# Designing an antibody Fv against YoeB

The target is YoeB, a bacterial endoribonuclease. Its site combines strands carrying hydrophobic and basic side chains, loops rich in aromatic and charged residues, an acidic stretch of helix and the C-terminal tail.

Target sequence: MKKVAFEPEAFEQLGEWGKEDKKVFKKILELIKDIQREPFSGIGKPEPLKYEFQGYWSRRITNEHRLVYKIEEDLLIILSCKYHYDL

Starting Fv: VH: EVQLVESGGGLVKPGGSLRLSCAASGFRSRLPSMHWVRQAPGKGLEWVSSISGINGSPYYADSVKGRFTISRDNSGNSLFLQMNSLRVEDTAVYYCARDSWFFFGGELSSLISNWGQGTLVTVSS VL: QSVLTQTPSASGTPGQRVTISCSGSRSNLDGLVIYWFQQFPGAAPQLLIYRNDERPSGVPARFSGSKSDTSASLAISGLRSEDEAHYYCAAKDYPLHREVFGGGTKVTVL

Modelled complex:
């Protein structure tokens, strides 16, 4: 299985979920395991992102939140797991 | 509360240099892009430069390429614009601006959601 | 590069509906997200409409947006004196990695 790396703020977001909503926290871990099994298909409606997000993928955590990730040779890199900045 | 505060504006002679700063607070993420947008007196908004928080890539308007350099500190809480070889036509209020990310369907997009108050740069003999 | 063209001015009396147009110099706005800023005299721009027709929290329902393949519009229903401002349309030009602004429309309340 690929090693998992969190960008610093994605790691902070995961910690926040662990305190705020354990169901979301568990869903994120479930999604990460599924990505390690099959990076581009599986649960959470995997979708490739475009434009300035080229090379990243998303999976649905909830209606509002996504797990945004990238696969590099040896790594699953987690960019974000909490939707920020309401408009 | 999201806040952007620009500083470093002033009067400078043509050919001179000036460095603008923007202090950012209230943001939970450094990943959304940040921008400099300027407005000459009595004129519209003009995009100057952007920097990606994802990979640090800078982008510039043609009118400033080779003269201006955008940068961020490692924390992402400060944005800078180094302006060299200044011209009279660079006279403007310079705004610091920041994106918010949003999802629409399965698409991730971004747009400028927050602006600072601006700092005036005057280039005059 | 993409250019957004706006009518330079619009006016109305209180209670009227005012519409501001925004069109691309390229014939295709399809796939672009248009957003709108309001700028009062002496102040920074503020986000007014995003995703063509959505309002941020706190923006009154009398502001509305629409978009077609070639143009976008901002409408102000029930015009009020406090709506006197400059209005800018904007989009990202993804291939060129830049922000694009329209020239702005000054709305005057008579």
């Amino acid at each position: 299985m690929k090693k998992v790396a969190f960008e610093p703020e994605a790691f902070e977001q995961l910690g926040e979920w662990g305190k705020e909503d354990k169901k979301v926290f568990k869903k994120i871990l479930e999604l990460i395991k599924d990505i390690q099994r099959e990076p581009f298909s599986g649960i959470g409606k995997p979708e490739p992102l475009k434009y300035e997000f080229q090379g990243y993928w998303s999976r649905r955590i909830t209606n509002e939140h996504r797990l945004v990730y990238k696969i590099e040779e040896d790594l699953l890199i987690i960019l974000s797991c909490k939707y920020h900045y309401d408009l | 509360e999201v806040q952007l505060v620009e500083s470093g504006g002033g009067l400078v002679k043509p050919g001179g240099s000036l460095r603008l700063s923007c202090a950012a607070s209230g943001f939970r993420s450094r990943l959304p892009s940040m921008h400099w947008v300027r407005q000459a007196p009595g004129k519209g908004l003009e995009w100057v430069s952007s920097i990606s928080g994802i990979n640090g890539s800078p982008y510039y308007a043609d009118s400033v390429k080779g003269r201006f350099t955008i940068s961020r500190d490692n924390s992402g809480n400060s944005l800078f614009l180094q302006m060299n070889s200044l011209r009279v036509e660079d006279t403007a209020v310079y705004y610091c601006a920041r994106d918010s990310w949003f999802f629409f369907g399965g698409e991730l997009s971004s747009l400028i959601s927050n602006w600072g108050q601006g700092t005036l740069v005057t280039v005059s003999s | 590069q993409s250019v957004l063209t706006q009518t330079p001015s619009a006016s109305g009396t209180p209670g009227q509906r005012v519409t501001i147009s925004c069109s691309g110099s390229r014939s295709n706005l399809d796939g672009l997200v248009i957003y709108w800023f309001q700028q009062f005299p002496g102040a920074a721009p503020q986000l007014l409409i995003y995703r063509n027709d959505e309002r941020p929290s706190g923006v009154p329902a009398r502001f509305s947006g629409s978009k077609s393949d070639t143009s976008a519009s901002l409408a102000i229903s029930g015009l009020r004196s406090e709506d006197e401002a400059h209005y800018y349309c904007a989009a990202k030009d993804y291939p060129l990695h830049r922000e694009v602004f329209g020239g702005g429309t000054k709305v005057t309340v008579l």

All structures and binding effects here are computed; none is measured. HC and LC mark the binder's heavy and light chains, and numbering is sequential along each chain, not by an antibody scheme. Each round is compared with the parent sequence, the best design so far.

## Round 1

Let's talk about HC F27M+I54Q+G106S+L111Y. The set is predicted to hurt binding badly. In the parent, HC I54 rests against target F53, Y56 and L79, and HC L111 against L87. HC G106 grazes the target, and HC F27 has no lasting contact. The variant cannot be placed reliably, so its contacts are unknown. A polar glutamine facing a hydrophobic patch is one possible cause.

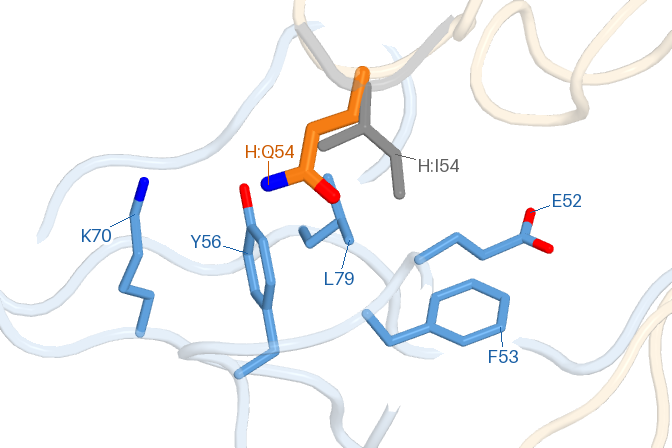
HC I54Q, laid onto the parent's pose near target F53, Y56 and L79, with the old side chain gray, the new one orange and target residues blue. Only one of the repeated predictions is pictured each time, with dashes for its possible hydrogen bonds; the description keeps to bonds found in a majority of the models.

## Round 2

With HC E107Q, predicted affinity improves. This CDR-H3 glutamate forms a salt bridge with target K50. Glutamine instead hydrogen-bonds to the backbone of target P48 and K50 and lies against L49 and K50. A neutral side chain, here one able to donate hydrogen bonds, seems to suit this loop better than an acid. The substitution is carried forward.

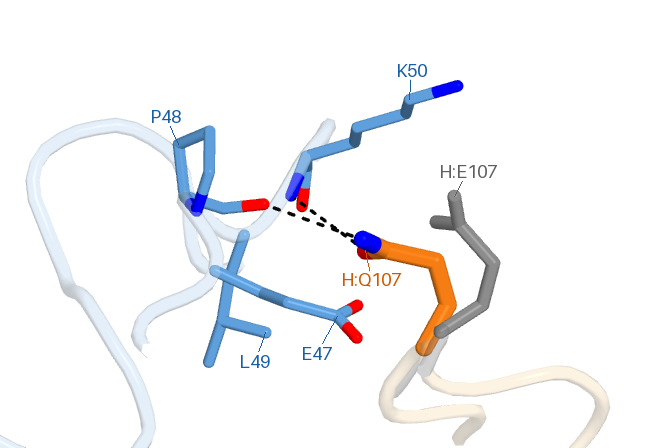
HC E107Q beside target P48, L49 and K50.

## Round 3

In this binder, HC S100A does not appreciably alter modelled binding. Serine and alanine both touch target L87, so the hydroxyl appears dispensable in this parent. The serine stays.

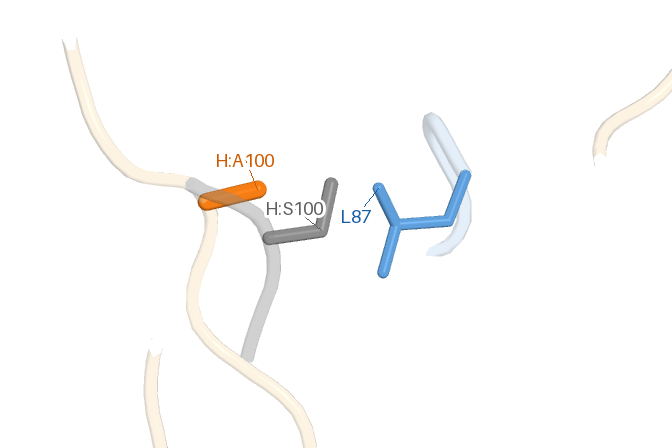
HC S100A beside target L87.

## Round 4

If HC R28Y is introduced, the Fv is expected to bind about as before. Tyrosine keeps this CDR-H1 position's contact with target H84 but gives up a salt bridge to E16, suggesting that the bridge contributes little. The parent sequence stands.

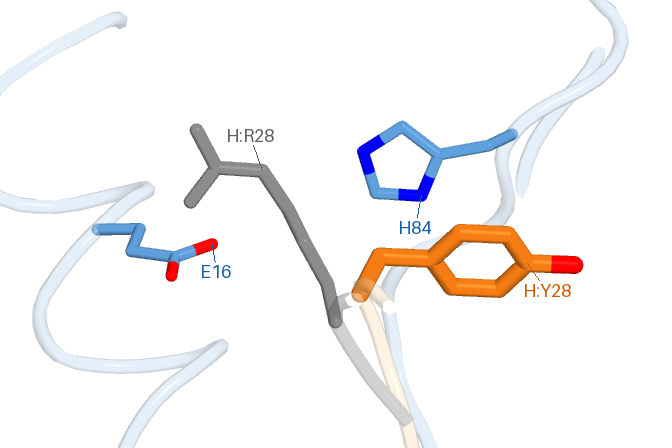
HC R28Y with target E16 and H84.

## Round 5

HC L31Y is probably a neutral change, by prediction. Leucine touches target L79; tyrosine does too, and also reaches and hydrogen-bonds to E7. The new bond may only repay the cost of taking polar groups out of water. The substitution is not kept.

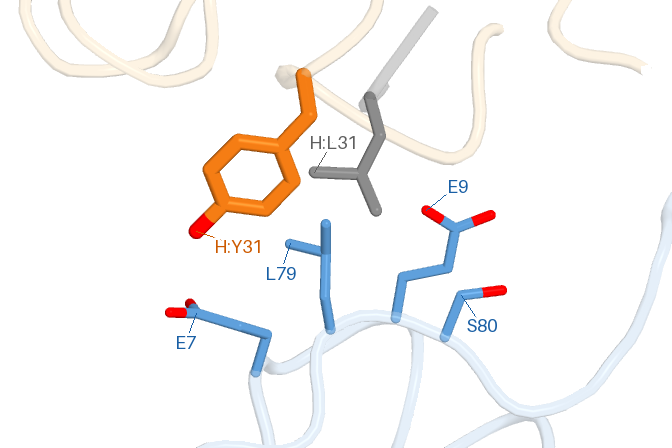
HC L31Y near target E7 and L79.

## Round 6

Consider HC S100K with LC Y50L+P56Q+Y94F. Together they hurt predicted binding. HC S100, LC Y50 and LC P56 all meet target L87 in the parent. Afterwards, HC K100 lies against target Y85 instead, and LC L50 and Q56 make no stable contact. LC F94 still meets target Y51. Releasing the target's last residue may explain the loss, though no substitution is isolated.

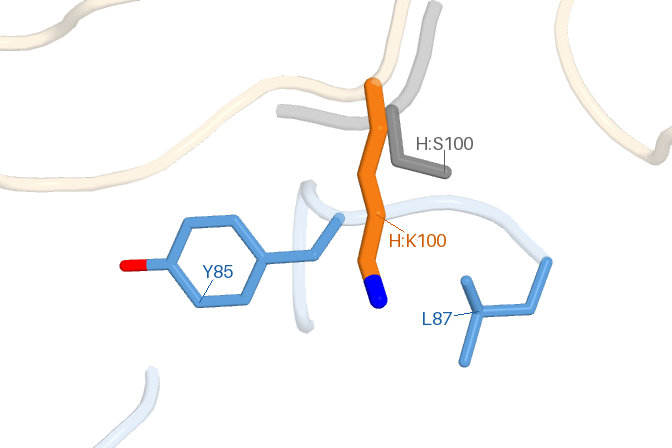
HC S100K with target Y85 and L87.

## Round 7

With HC F102P, computed affinity worsens. Proline touches target L87 as phenylalanine does, while a salt bridge from HC R30 to target E9 disappears elsewhere. The local contacts explain little; proline may constrain the CDR-H3 backbone unfavorably.

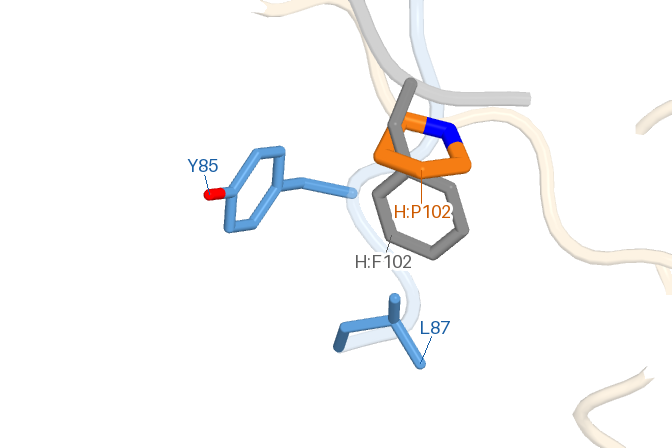
HC F102P near target Y85 and L87.

## Round 8

In this binder, HC I54T+F103L reduces predicted binding. In CDR-H2, threonine trades isoleucine's contacts with target F53, Y56 and L79 for a hydrogen bond to the E52 backbone. HC L103 retains phenylalanine's partners, target R66 and Y83, and adds E64. HC R30 also lets go of target E9. Lost hydrophobic contact is a plausible cause, but either substitution could be responsible.

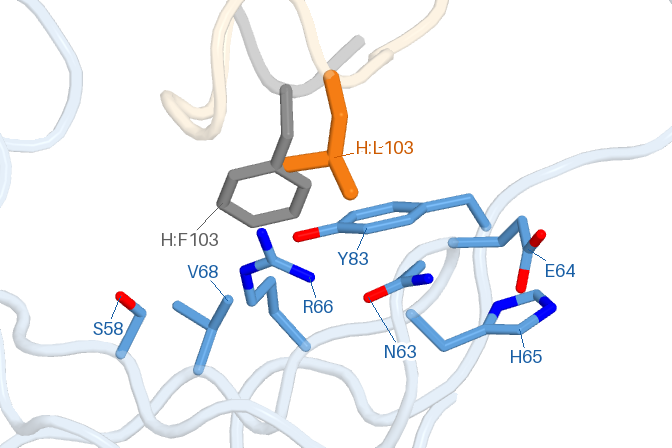
HC F103L among target E64, R66 and Y83.

## Round 9

If HC L108M is built in, the Fv should be a largely unchanged partner, by prediction. Methionine preserves leucine's contacts with target L49 and F53 and extends to V68. This hydrophobic patch seems to accept either flexible side chain. Leucine is retained.

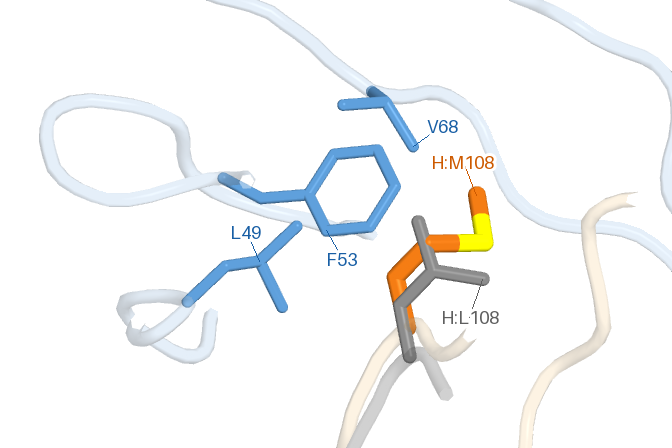
HC L108M against target L49, F53 and V68.

## Round 10

HC F102V+Q107W is predicted to be roughly neutral. Valine only brushes target Y83 and L87, where phenylalanine sits firmly on L87. Tryptophan loses glutamine's backbone hydrogen bonds but lies against target K50 and Y51. Aromatic contact may substitute for those bonds, or the substitutions may offset each other. Neither is kept.

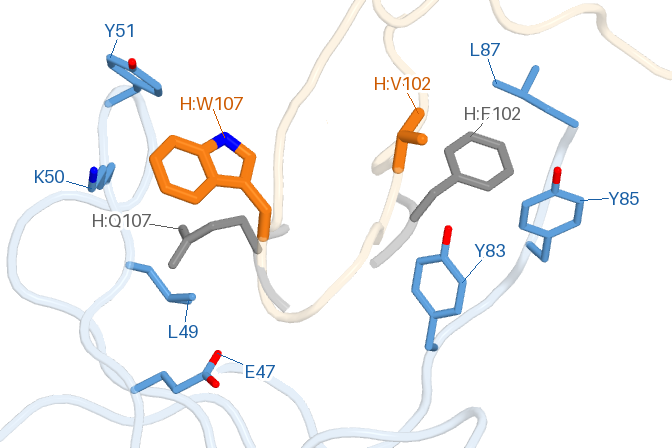
HC Q107W and F102V with target K50, Y51, Y83 and L87.

## Round 11

Let's look at HC S109M with LC P56A. The pair helps modelled binding. HC position 109 has no persistent target contact before or after, and LC A56 touches target L87 more lightly than proline does. Elsewhere, HC S33 gains a hydrogen bond to target E52, while HC S29 loses one to E9. These contacts do not clearly explain the gain, which may come through loop shape. Both substitutions enter the parent sequence.

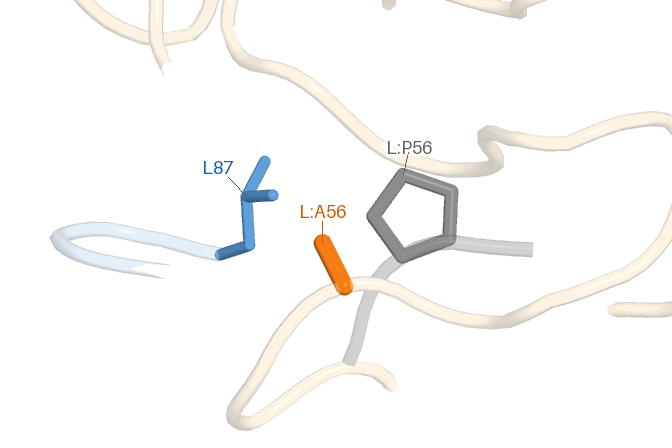
LC P56A beside target L87.

## Round 12

With HC L31F, predicted affinity falls. The ring keeps leucine's contact with target L79 and adds E7, but HC S33 loses its bond to E52, and HC W101 and L108 leave Y83. Unlike the tyrosine tolerated in an earlier parent, phenylalanine cannot hydrogen-bond to target E7, so its bulk may go uncompensated.

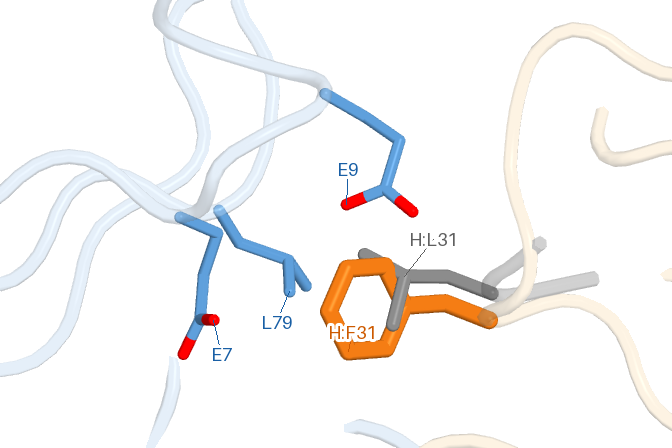
HC L31F near target E7, E9 and L79.

## Round 13

In this binder, HC S100R+F103L+L108F with LC R51K reduces computed binding. The pose shifts. HC R100 lies against target Y85, losing serine's bond to that residue's backbone and its L87 contact. HC L103 leaves target Y83 and only skims R66, while HC F108 adds R66 and V68 to leucine's contacts. LC K51 loses arginine's salt bridge to target E64. The added contacts apparently cannot offset these losses, though individual effects remain unresolved.

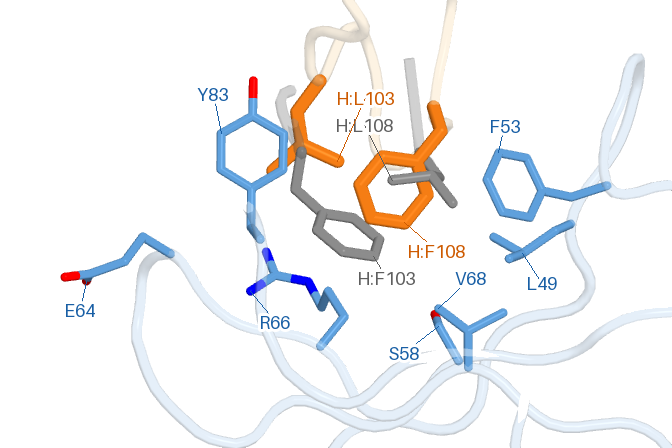
HC L108F and F103L with target L49, F53, R66, V68 and Y83.

## Round 14

If HC I54F is introduced, the Fv is expected to be a far looser partner. Phenylalanine keeps isoleucine's contacts with target F53 and Y56 and adds E52. Elsewhere, HC R28 leaves target Y85, HC W101 leaves Y83, and HC R98 loses its salt bridge to D86. The ring may be too bulky here, unsettling the hold on the target's tail.

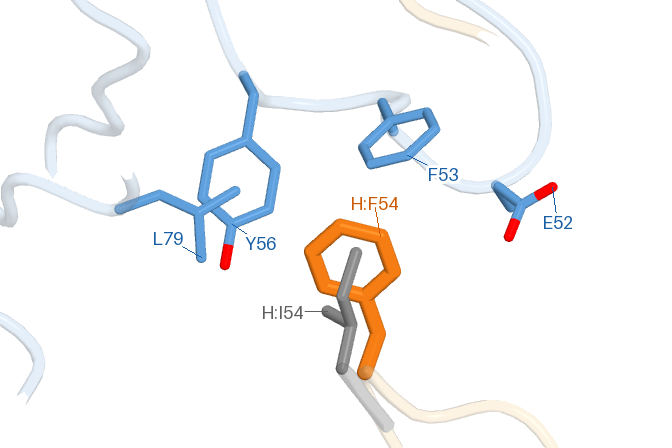
HC I54F against target E52, F53 and Y56.

## Round 15

HC R28T+P32Y+F103W+G106D probably makes a better binder, by prediction. HC W103 keeps phenylalanine's contacts with target R66 and Y83 and also covers L49, S58 and V68. Where glycine scarcely reaches the target, HC D106 forms salt bridges with K45 and R60, despite lying against the like-charged E47.

In CDR-H1, HC Y32 hydrogen-bonds to target E9 from a previously unengaged position, while HC T28 gives up arginine's contacts with E16 and Y85. Fuller coverage of the strands and complementary charge are plausible reasons for the gain, but no single substitution can take the credit. All four are carried forward.

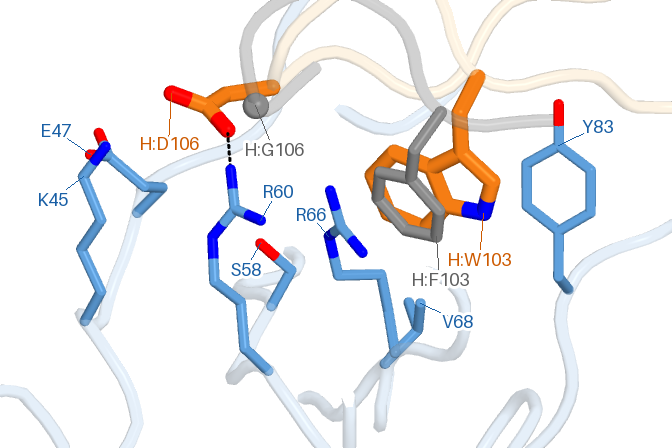
HC F103W and G106D with target K45, E47, R60, R66, V68 and Y83.

## Round 16

Consider HC L108F with LC P95F. The pair hurts predicted binding. HC F108 reaches target L49 and V68 as well as leucine's partner F53, but LC F95 loses proline's contact with Y51. Salt bridges from HC R30 to target E7 and from HC R98 to D86 also vanish. The new HC ring may crowd the patch, or the LC loss may dominate.

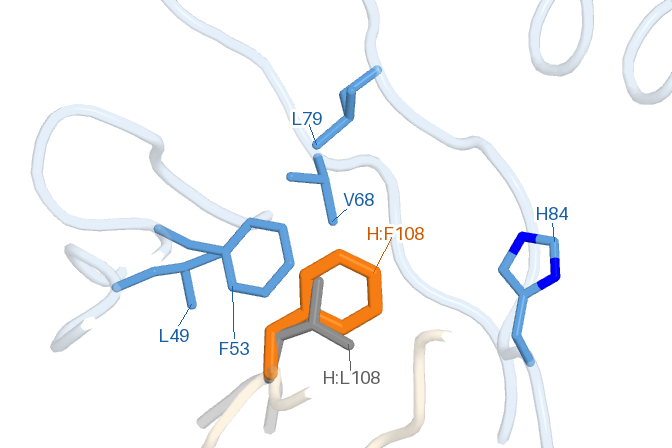
HC L108F among target L49, F53 and V68.

## Round 17

With HC R30E+R98E+S100N+D106N, modelled affinity worsens. HC E30 replaces a salt bridge to target E7 with a like-charge approach, and HC E98 loses the bridge to D86. HC N100 still touches target L87 but no longer bonds to D86. HC N106 has a hydrogen bond to target R60 in place of the bridges to K45 and R60. Poorer charge matching across the set is the likely explanation.

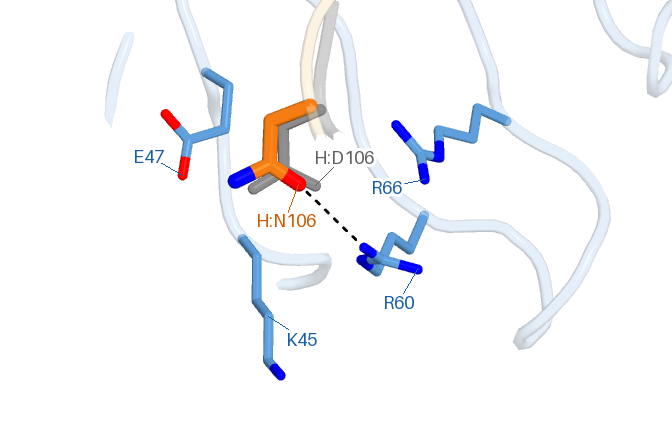
HC D106N with target K45, E47 and R60.

## The resulting design

The best design comes from round 15 and is predicted to bind far better than the start. It carries HC R28T+P32Y+F103W+G106D+E107Q+S109M and LC P56A.

Final Fv: VH: EVQLVESGGGLVKPGGSLRLSCAASGFTSRLYSMHWVRQAPGKGLEWVSSISGINGSPYYADSVKGRFTISRDNSGNSLFLQMNSLRVEDTAVYYCARDSWFWFGDQLMSLISNWGQGTLVTVSS VL: QSVLTQTPSASGTPGQRVTISCSGSRSNLDGLVIYWFQQFPGAAPQLLIYRNDERASGVPARFSGSKSDTSASLAISGLRSEDEAHYYCAAKDYPLHREVFGGGTKVTVL

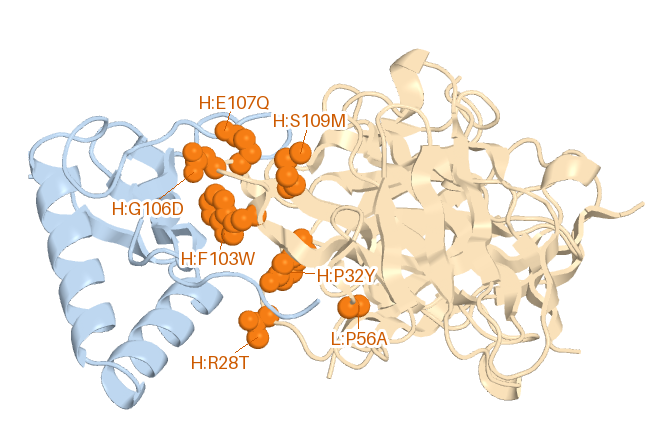
The final complex, with the target pale blue, the binder pale orange and side chains that differ from the start as orange spheres.

## What YoeB wants from a binder

The predictions favor an interface led by CDR-H3, with a large aromatic at HC 103 over target L49, R66, V68 and Y83. Beside it they favor leucine or methionine at HC 108 and a neutral residue such as glutamine at HC 107. In CDR-H2, HC 54 does best as isoleucine against target F53. Phenylalanine there is strongly disfavored, and polar replacements appear only in losing combinations.

Around this core, the favored design matches charges: an acid at HC 106 faces target K45 and R60, and arginines at HC 30 and 98 face E7 and D86. HC Y32 hydrogen-bonds to target E9, while a small residue at HC 100 joins HC F102 and LC Y50 around target L87. Support for these choices, as for HC W103, comes mostly from combined substitutions.

The predictions argue against proline at HC 102 and phenylalanine at HC 31. Less directly, they disfavor long basic residues at HC 100, leucine at HC 103, phenylalanine at HC 108 and reversed charges at HC 30 and 98.